Q: The target is a DUF1330 domain-containing protein from Gammaproteobacteria.

Target sequence: MKAYLVLDFEITNLPAFMEYVEKIPEYLRKHAGRYLVEGVTPEILEGDWEPKTIVILEFETQDNSNNFLSDPEVKQLFSIRHKNTNSNLIKVSGGSWRDELSSN

Starting minibinder: SNLAARRAARMSPEEKKEAVRKVEKQLDDTVEYVKRKAKEPDWRLTPKKIRTLATLFRNFAEHQGVLEEKTDKLQSELIEKMLAELAKQ

Co-folded model of the target and the binder:
């Protein structure tokens, strides 16, 4: 089951944020992740939610995403992001609520 | 993107002026960052880094509610300054 990280962020200090931007991709690759979206500002089509910059990461497995998030080097880079952005991060699993969840 | 227009619509004239000043300061800070990093032996400015900086700078300006015409002008100014720094390498 693939895993997805969805990041919404607003930069508060661009130059300080650059260390995260330059270094994080190698750790994404290390843990079998990839950018699906490394976008600019989203187009807001409906509702009151105003996301700023959206990033969507795809990991091949749940374990891959868990290992990425637990990596001490990734945690250090996340600290840089936390200091230099206002950001929200969530994880969701692939699939559909229409799928049969299990059968024994 | 419509985020800058949505933010600007909720801003007073004075808030709009302050947003532009913040973006102008961020431009200057980014140029100073590149000048400092260029003194480090393991860091090089590249065209790819310039594109990344320009994109993130545009995001910053849009998040402040600075509208497209002004954002384009400031982003072009940043790119010109980054190209000048690249030429010094």

A: All structures here are computed, and every effect on binding is a prediction drawn from a modelled interface, not a measurement.

Q: What does L3F do in the binder's first helix?

A: Predicted binding stays about the same. Leucine rests against the target's T41, E50 and K52, while phenylalanine keeps only K52. Binder H63 also loses its hydrogen bond to target T53, apparently at little cost. The starting design remains the current lead.

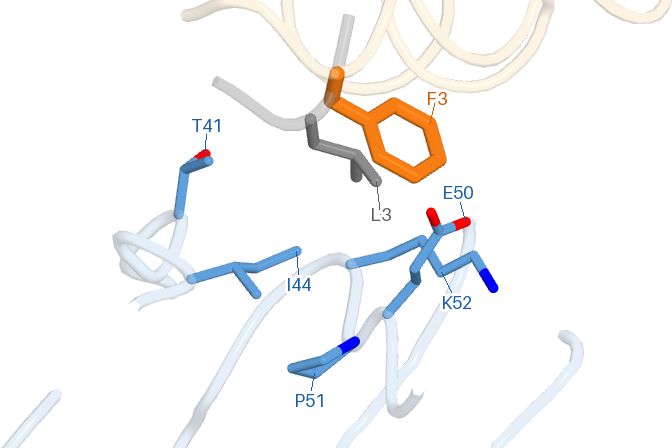
L3F beside target T41, E50 and K52, with the old side chain gray, the new one orange and target residues blue. The close-ups each come from a single predicted structure, whose polar contacts are dashed; some don't hold up in repeat predictions, and the text doesn't count them.

Q: What about L56V, in the third helix?

A: No real change in binding is predicted, so the swap is dropped. Leucine lies against a hydrophobic patch formed by target I11, L14, F17 and V21. The shorter valine meets only L14 and M18, but binder T30 and F60 now reach L14, which may compensate.

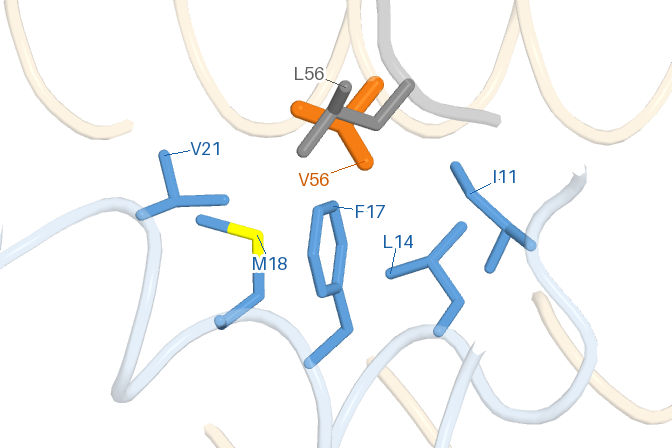
L56V among target I11, L14, F17, M18 and V21.

Q: And K49R, earlier in that helix?

A: This mutant is predicted to bind more tightly and becomes the current lead. Both side chains form a salt bridge with target E22, so the gain comes without a new partner. Arginine's flat, charged tip can offer several hydrogen bonds to a carboxylate, which may make it the better match.

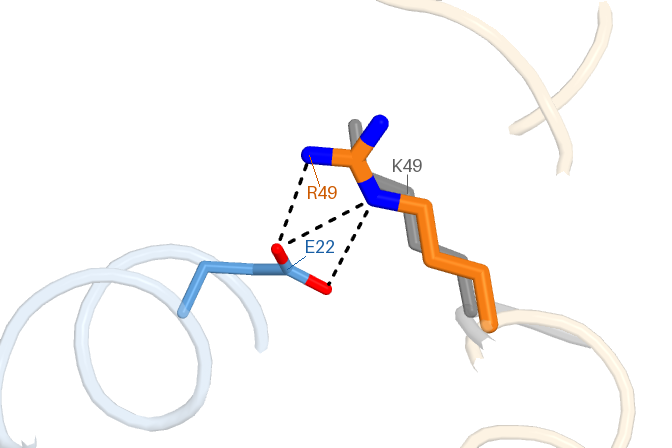
K49R with target E22.

Q: How does Y33W fare in the second helix?

A: It is predicted to bind more weakly, so tyrosine stays. Either ring lies against target P15 and M18. Elsewhere, binder R7 gains a salt bridge to target E50, while binder H63 trades a hydrogen bond to the backbone of target K52 for one to that of I11. The larger ring may shift how the binder sits, though these mixed changes give no clear cause.

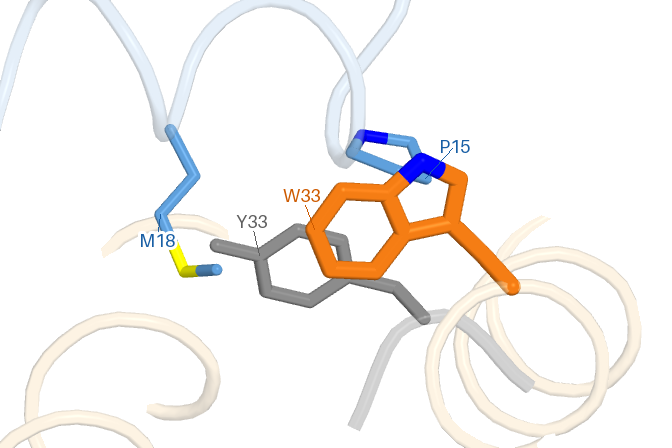
Y33W beside target P15 and M18.

Q: What happens with L53V, in the third helix?

A: The prediction hardly moves, and leucine is kept. Valine touches target M18 just as leucine does, so a smaller nonpolar side chain seems sufficient.

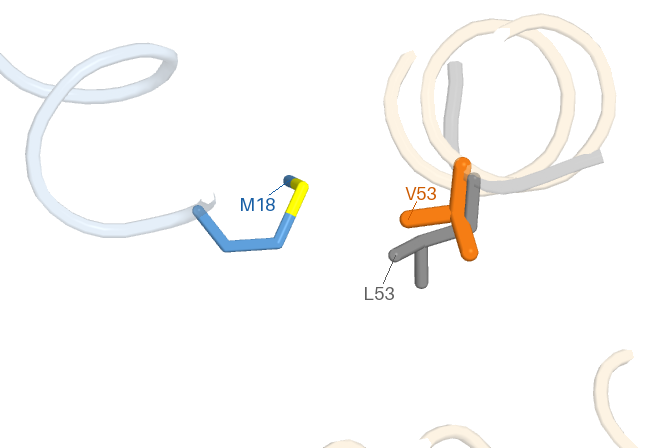
L53V with target M18.

Q: And N59S, further along that helix?

A: Binding is expected to be much the same. In the current lead, asparagine hydrogen-bonds to target T41 and the backbone of G39. The shorter serine only grazes V40, T41 and T53. Those hydrogen bonds seem to add little, perhaps because water can replace them. The current lead stands.

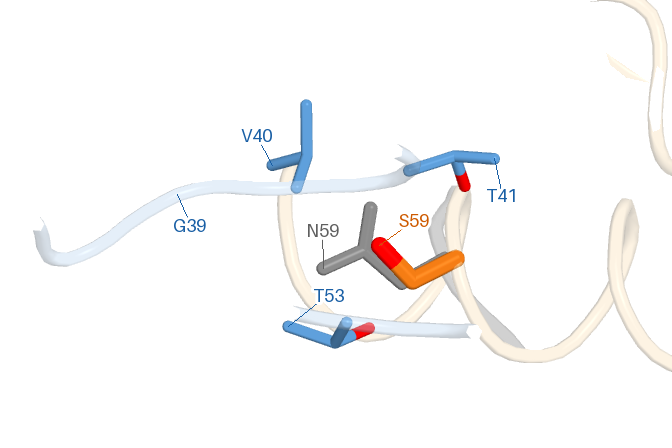
N59S near target G39, V40, T41 and T53.

Q: What does L53A do?

A: It is predicted to bind about as well as the current lead, and is not adopted. Even alanine reaches target M18. Binder Y33 loses contact with that methionine while binder L56 gains it, suggesting that the neighbors adjust around a small residue.

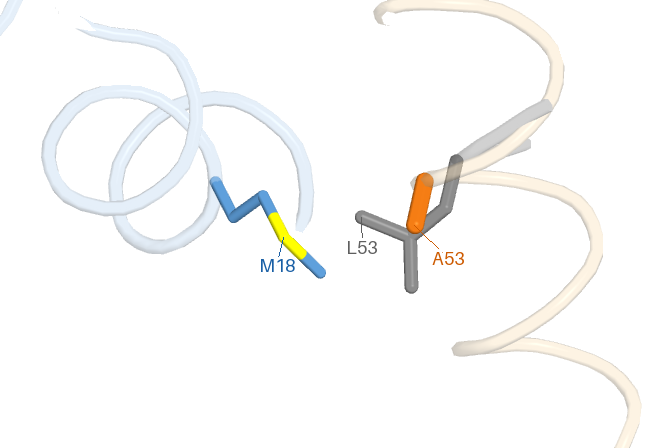
L53A with target M18.

Q: How about R49Q?

A: This mutant is predicted to bind far more weakly. Glutamine still reaches target E22, but a neutral hydrogen bond replaces the salt bridge. Binder R7 also loses its salt bridge to target E10. The missing positive charge at 49 is the likely cause, and arginine stays.

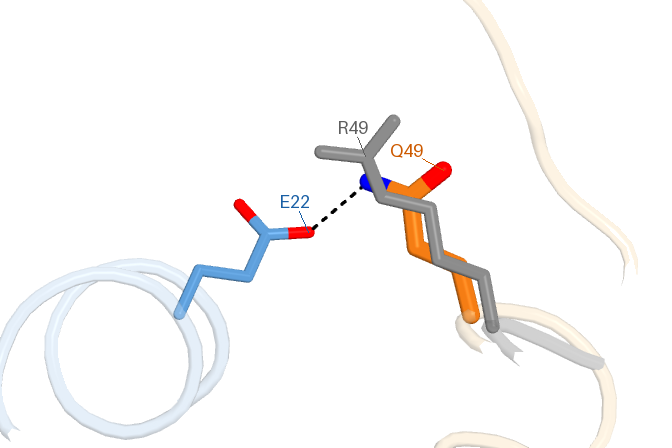
R49Q with target E22.

Q: And R49N?

A: Much weaker binding is predicted here too. Asparagine is neutral and shorter than glutamine, and makes no lasting contact with the target. That leaves target E22 without its arginine partner, and the swap is dropped.

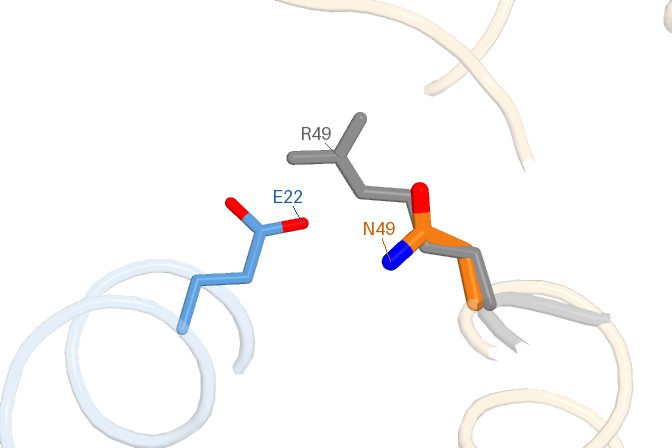
R49N with target E22.

Q: What does R10I do in the first helix?

A: Predicted binding is essentially unchanged, so the current lead holds. Arginine's salt bridge to target E50 disappears, and isoleucine finds no stable contact. Binder R7 loses its bridge to target E10 as well. Salt bridges evidently differ in value, and binder R6, which also pairs with E50, may make the one from R10 redundant.

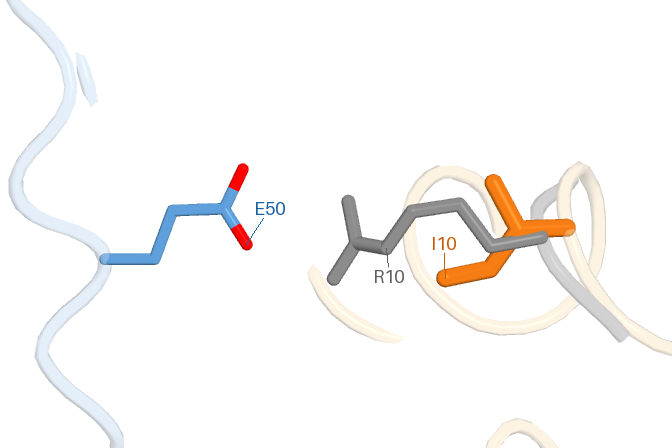
R10I with target E50.

Q: What about L56I?

A: It is predicted to bind much more weakly, and leucine stays. In the current lead, leucine contacts target I11, L14 and V21, whereas isoleucine gives up I11 and picks up M18. Its branch next to the backbone might fit poorly, but valine also branches there and also lost I11, with no clear penalty in the starting design. The contacts alone don't explain the difference.

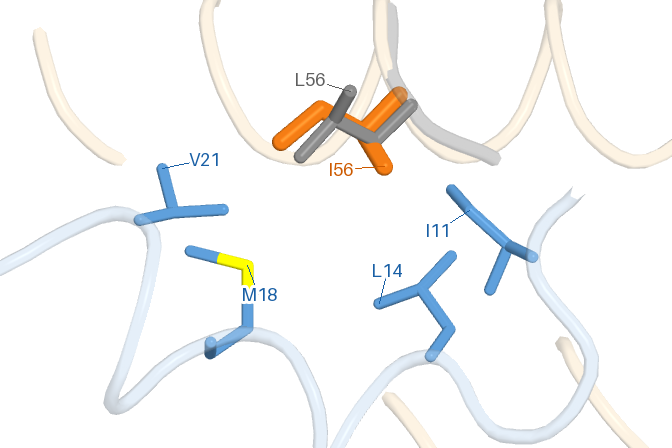
L56I among target I11, L14, M18 and V21.

Q: How does L3N fare?

A: The model gives it about the same binding, and it is not carried forward. Leucine's contacts with target E50 and K52 give way to faint brushes with T41, P42, I44, P51 and K52, while binder Q26 gains contact with target N13. With both an aromatic ring and a small amide tolerated, position 3 looks undemanding.

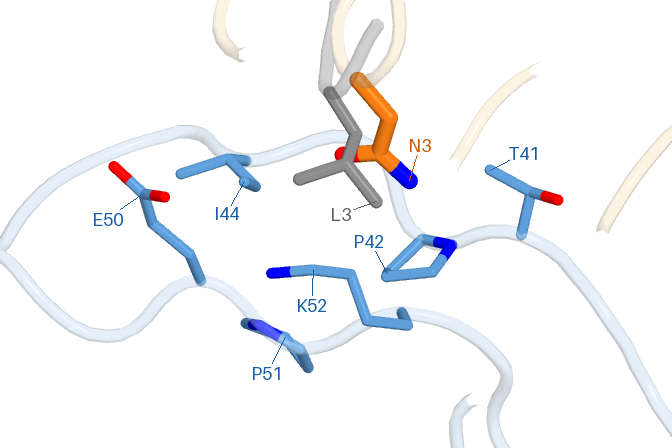
L3N near target T41, P42, I44, E50, P51 and K52.

Q: And R49V?

A: The mutant is predicted to bind far more weakly and is set aside. Short, nonpolar valine only skims target E22. Binder W43 gains a hydrogen bond to that glutamate, and binder T52 gains contact with target M18, but these fail to make up the loss. As with glutamine and asparagine, a neutral contact seems a poor substitute for the salt bridge.

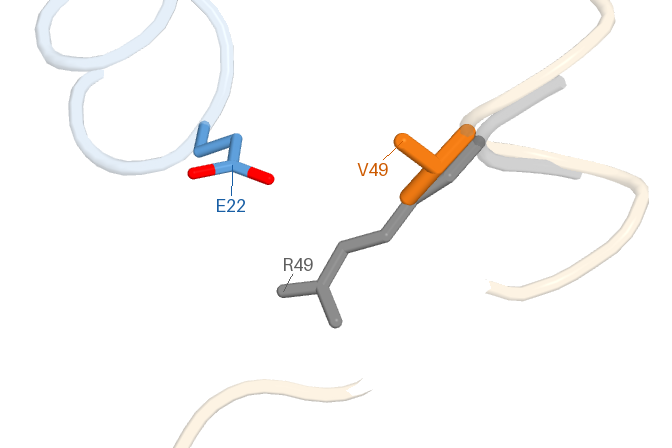
R49V with target E22.

Q: What does Q26M do in the second helix?

A: It is predicted to bind more tightly, and becomes the current lead, carrying K49R with it. Glutamine touches target L14 and hydrogen-bonds to its backbone. Methionine gives up that bond but keeps the side-chain contact, and binder T52 comes against target M18. A flexible, nonpolar chain probably suits the leucine better than an amide, which is costly to strip of water.

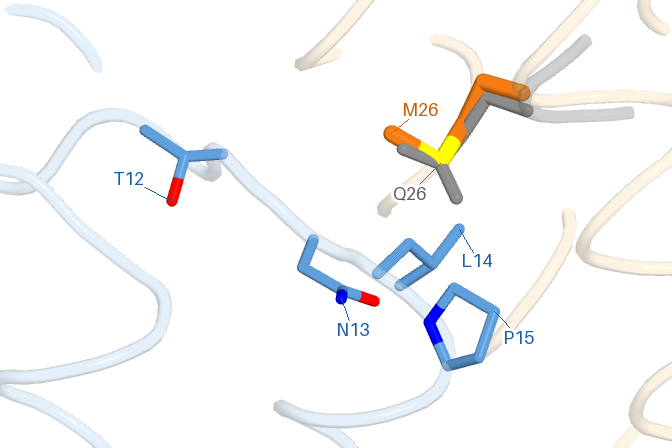
Q26M beside target T12, N13, L14 and P15.

Q: What about L53I?

A: There is no clear shift in predicted binding, so leucine remains. In the current lead it touches target L14 and M18. Isoleucine keeps only M18, and binder T52 loses its own contact with that residue. Like valine and alanine, it suggests that this position accepts varied nonpolar shapes.

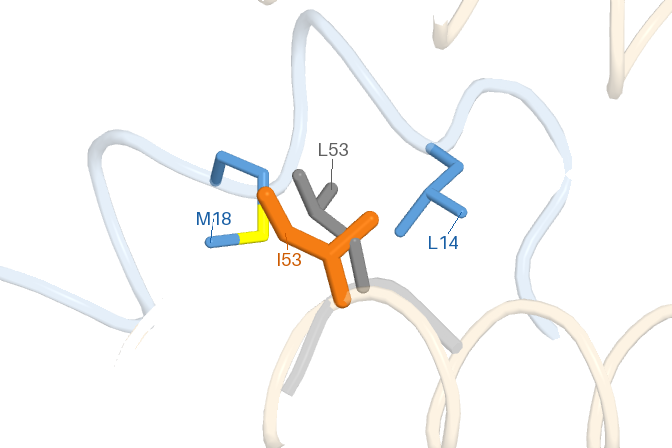
L53I with target L14 and M18.

Q: And Y33W, now with M26 in place?

A: Compared with the current lead, it is predicted to bind far more weakly, and is dropped. Tryptophan again meets the same target residues as tyrosine, P15 and M18. Binder L53 loses contact with target L14 while binder F57 gains it. Extra bulk may disturb the surrounding fit, though the contacts leave the size of the drop unexplained.

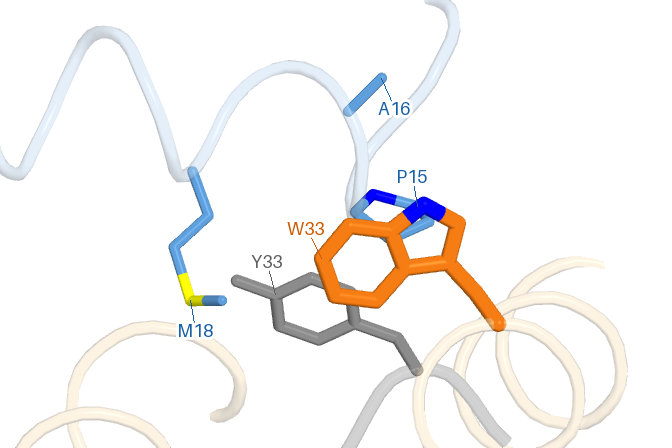
Y33W beside target P15, A16 and M18.

Q: Which design comes out best overall?

A: The one combining K49R and Q26M. It has a confidently modelled interface and is predicted to bind far more tightly than the starting design.

Final sequence: SNLAARRAARMSPEEKKEAVRKVEKMLDDTVEYVKRKAKEPDWRLTPKRIRTLATLFRNFAEHQGVLEEKTDKLQSELIEKMLAELAKQ

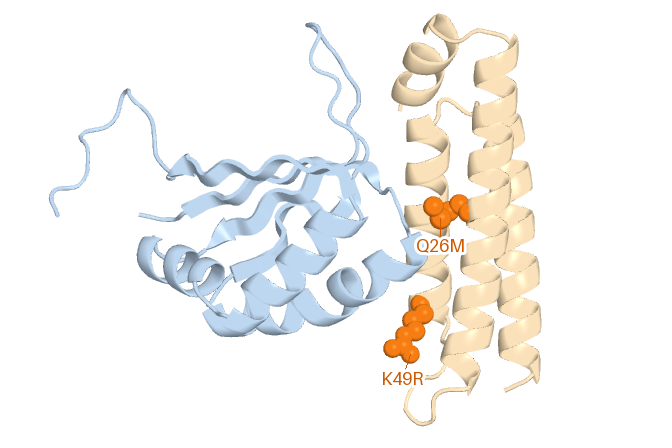
The whole final complex, with the target pale blue, the binder pale orange and the swapped side chains, M26 and R49, as orange spheres.

Q: What does this target want from a binder?

A: The predictions favor a long, positively charged side chain at binder position 49, facing target E22, with arginine ahead of lysine. They also favor well-fitted nonpolar contact with the target's hydrophobic patch: methionine at 26 against L14, tyrosine at 33 against P15 and M18, and leucine at 56 against I11, L14, F17 and V21, although valine was tolerated there in the starting design.

Binder position 53 accepts nonpolar residues as small as alanine, and positions 3, 10 and 59 tolerate the swaps tried, each taken singly. Binder R6 and R7 pair with target E50, F60 meets target I11, and H63 hydrogen-bonds to target K52 and T53, but none was swapped, so their importance is untested.

The predictions argue against a neutral residue at 49, tryptophan at 33 and isoleucine at 56.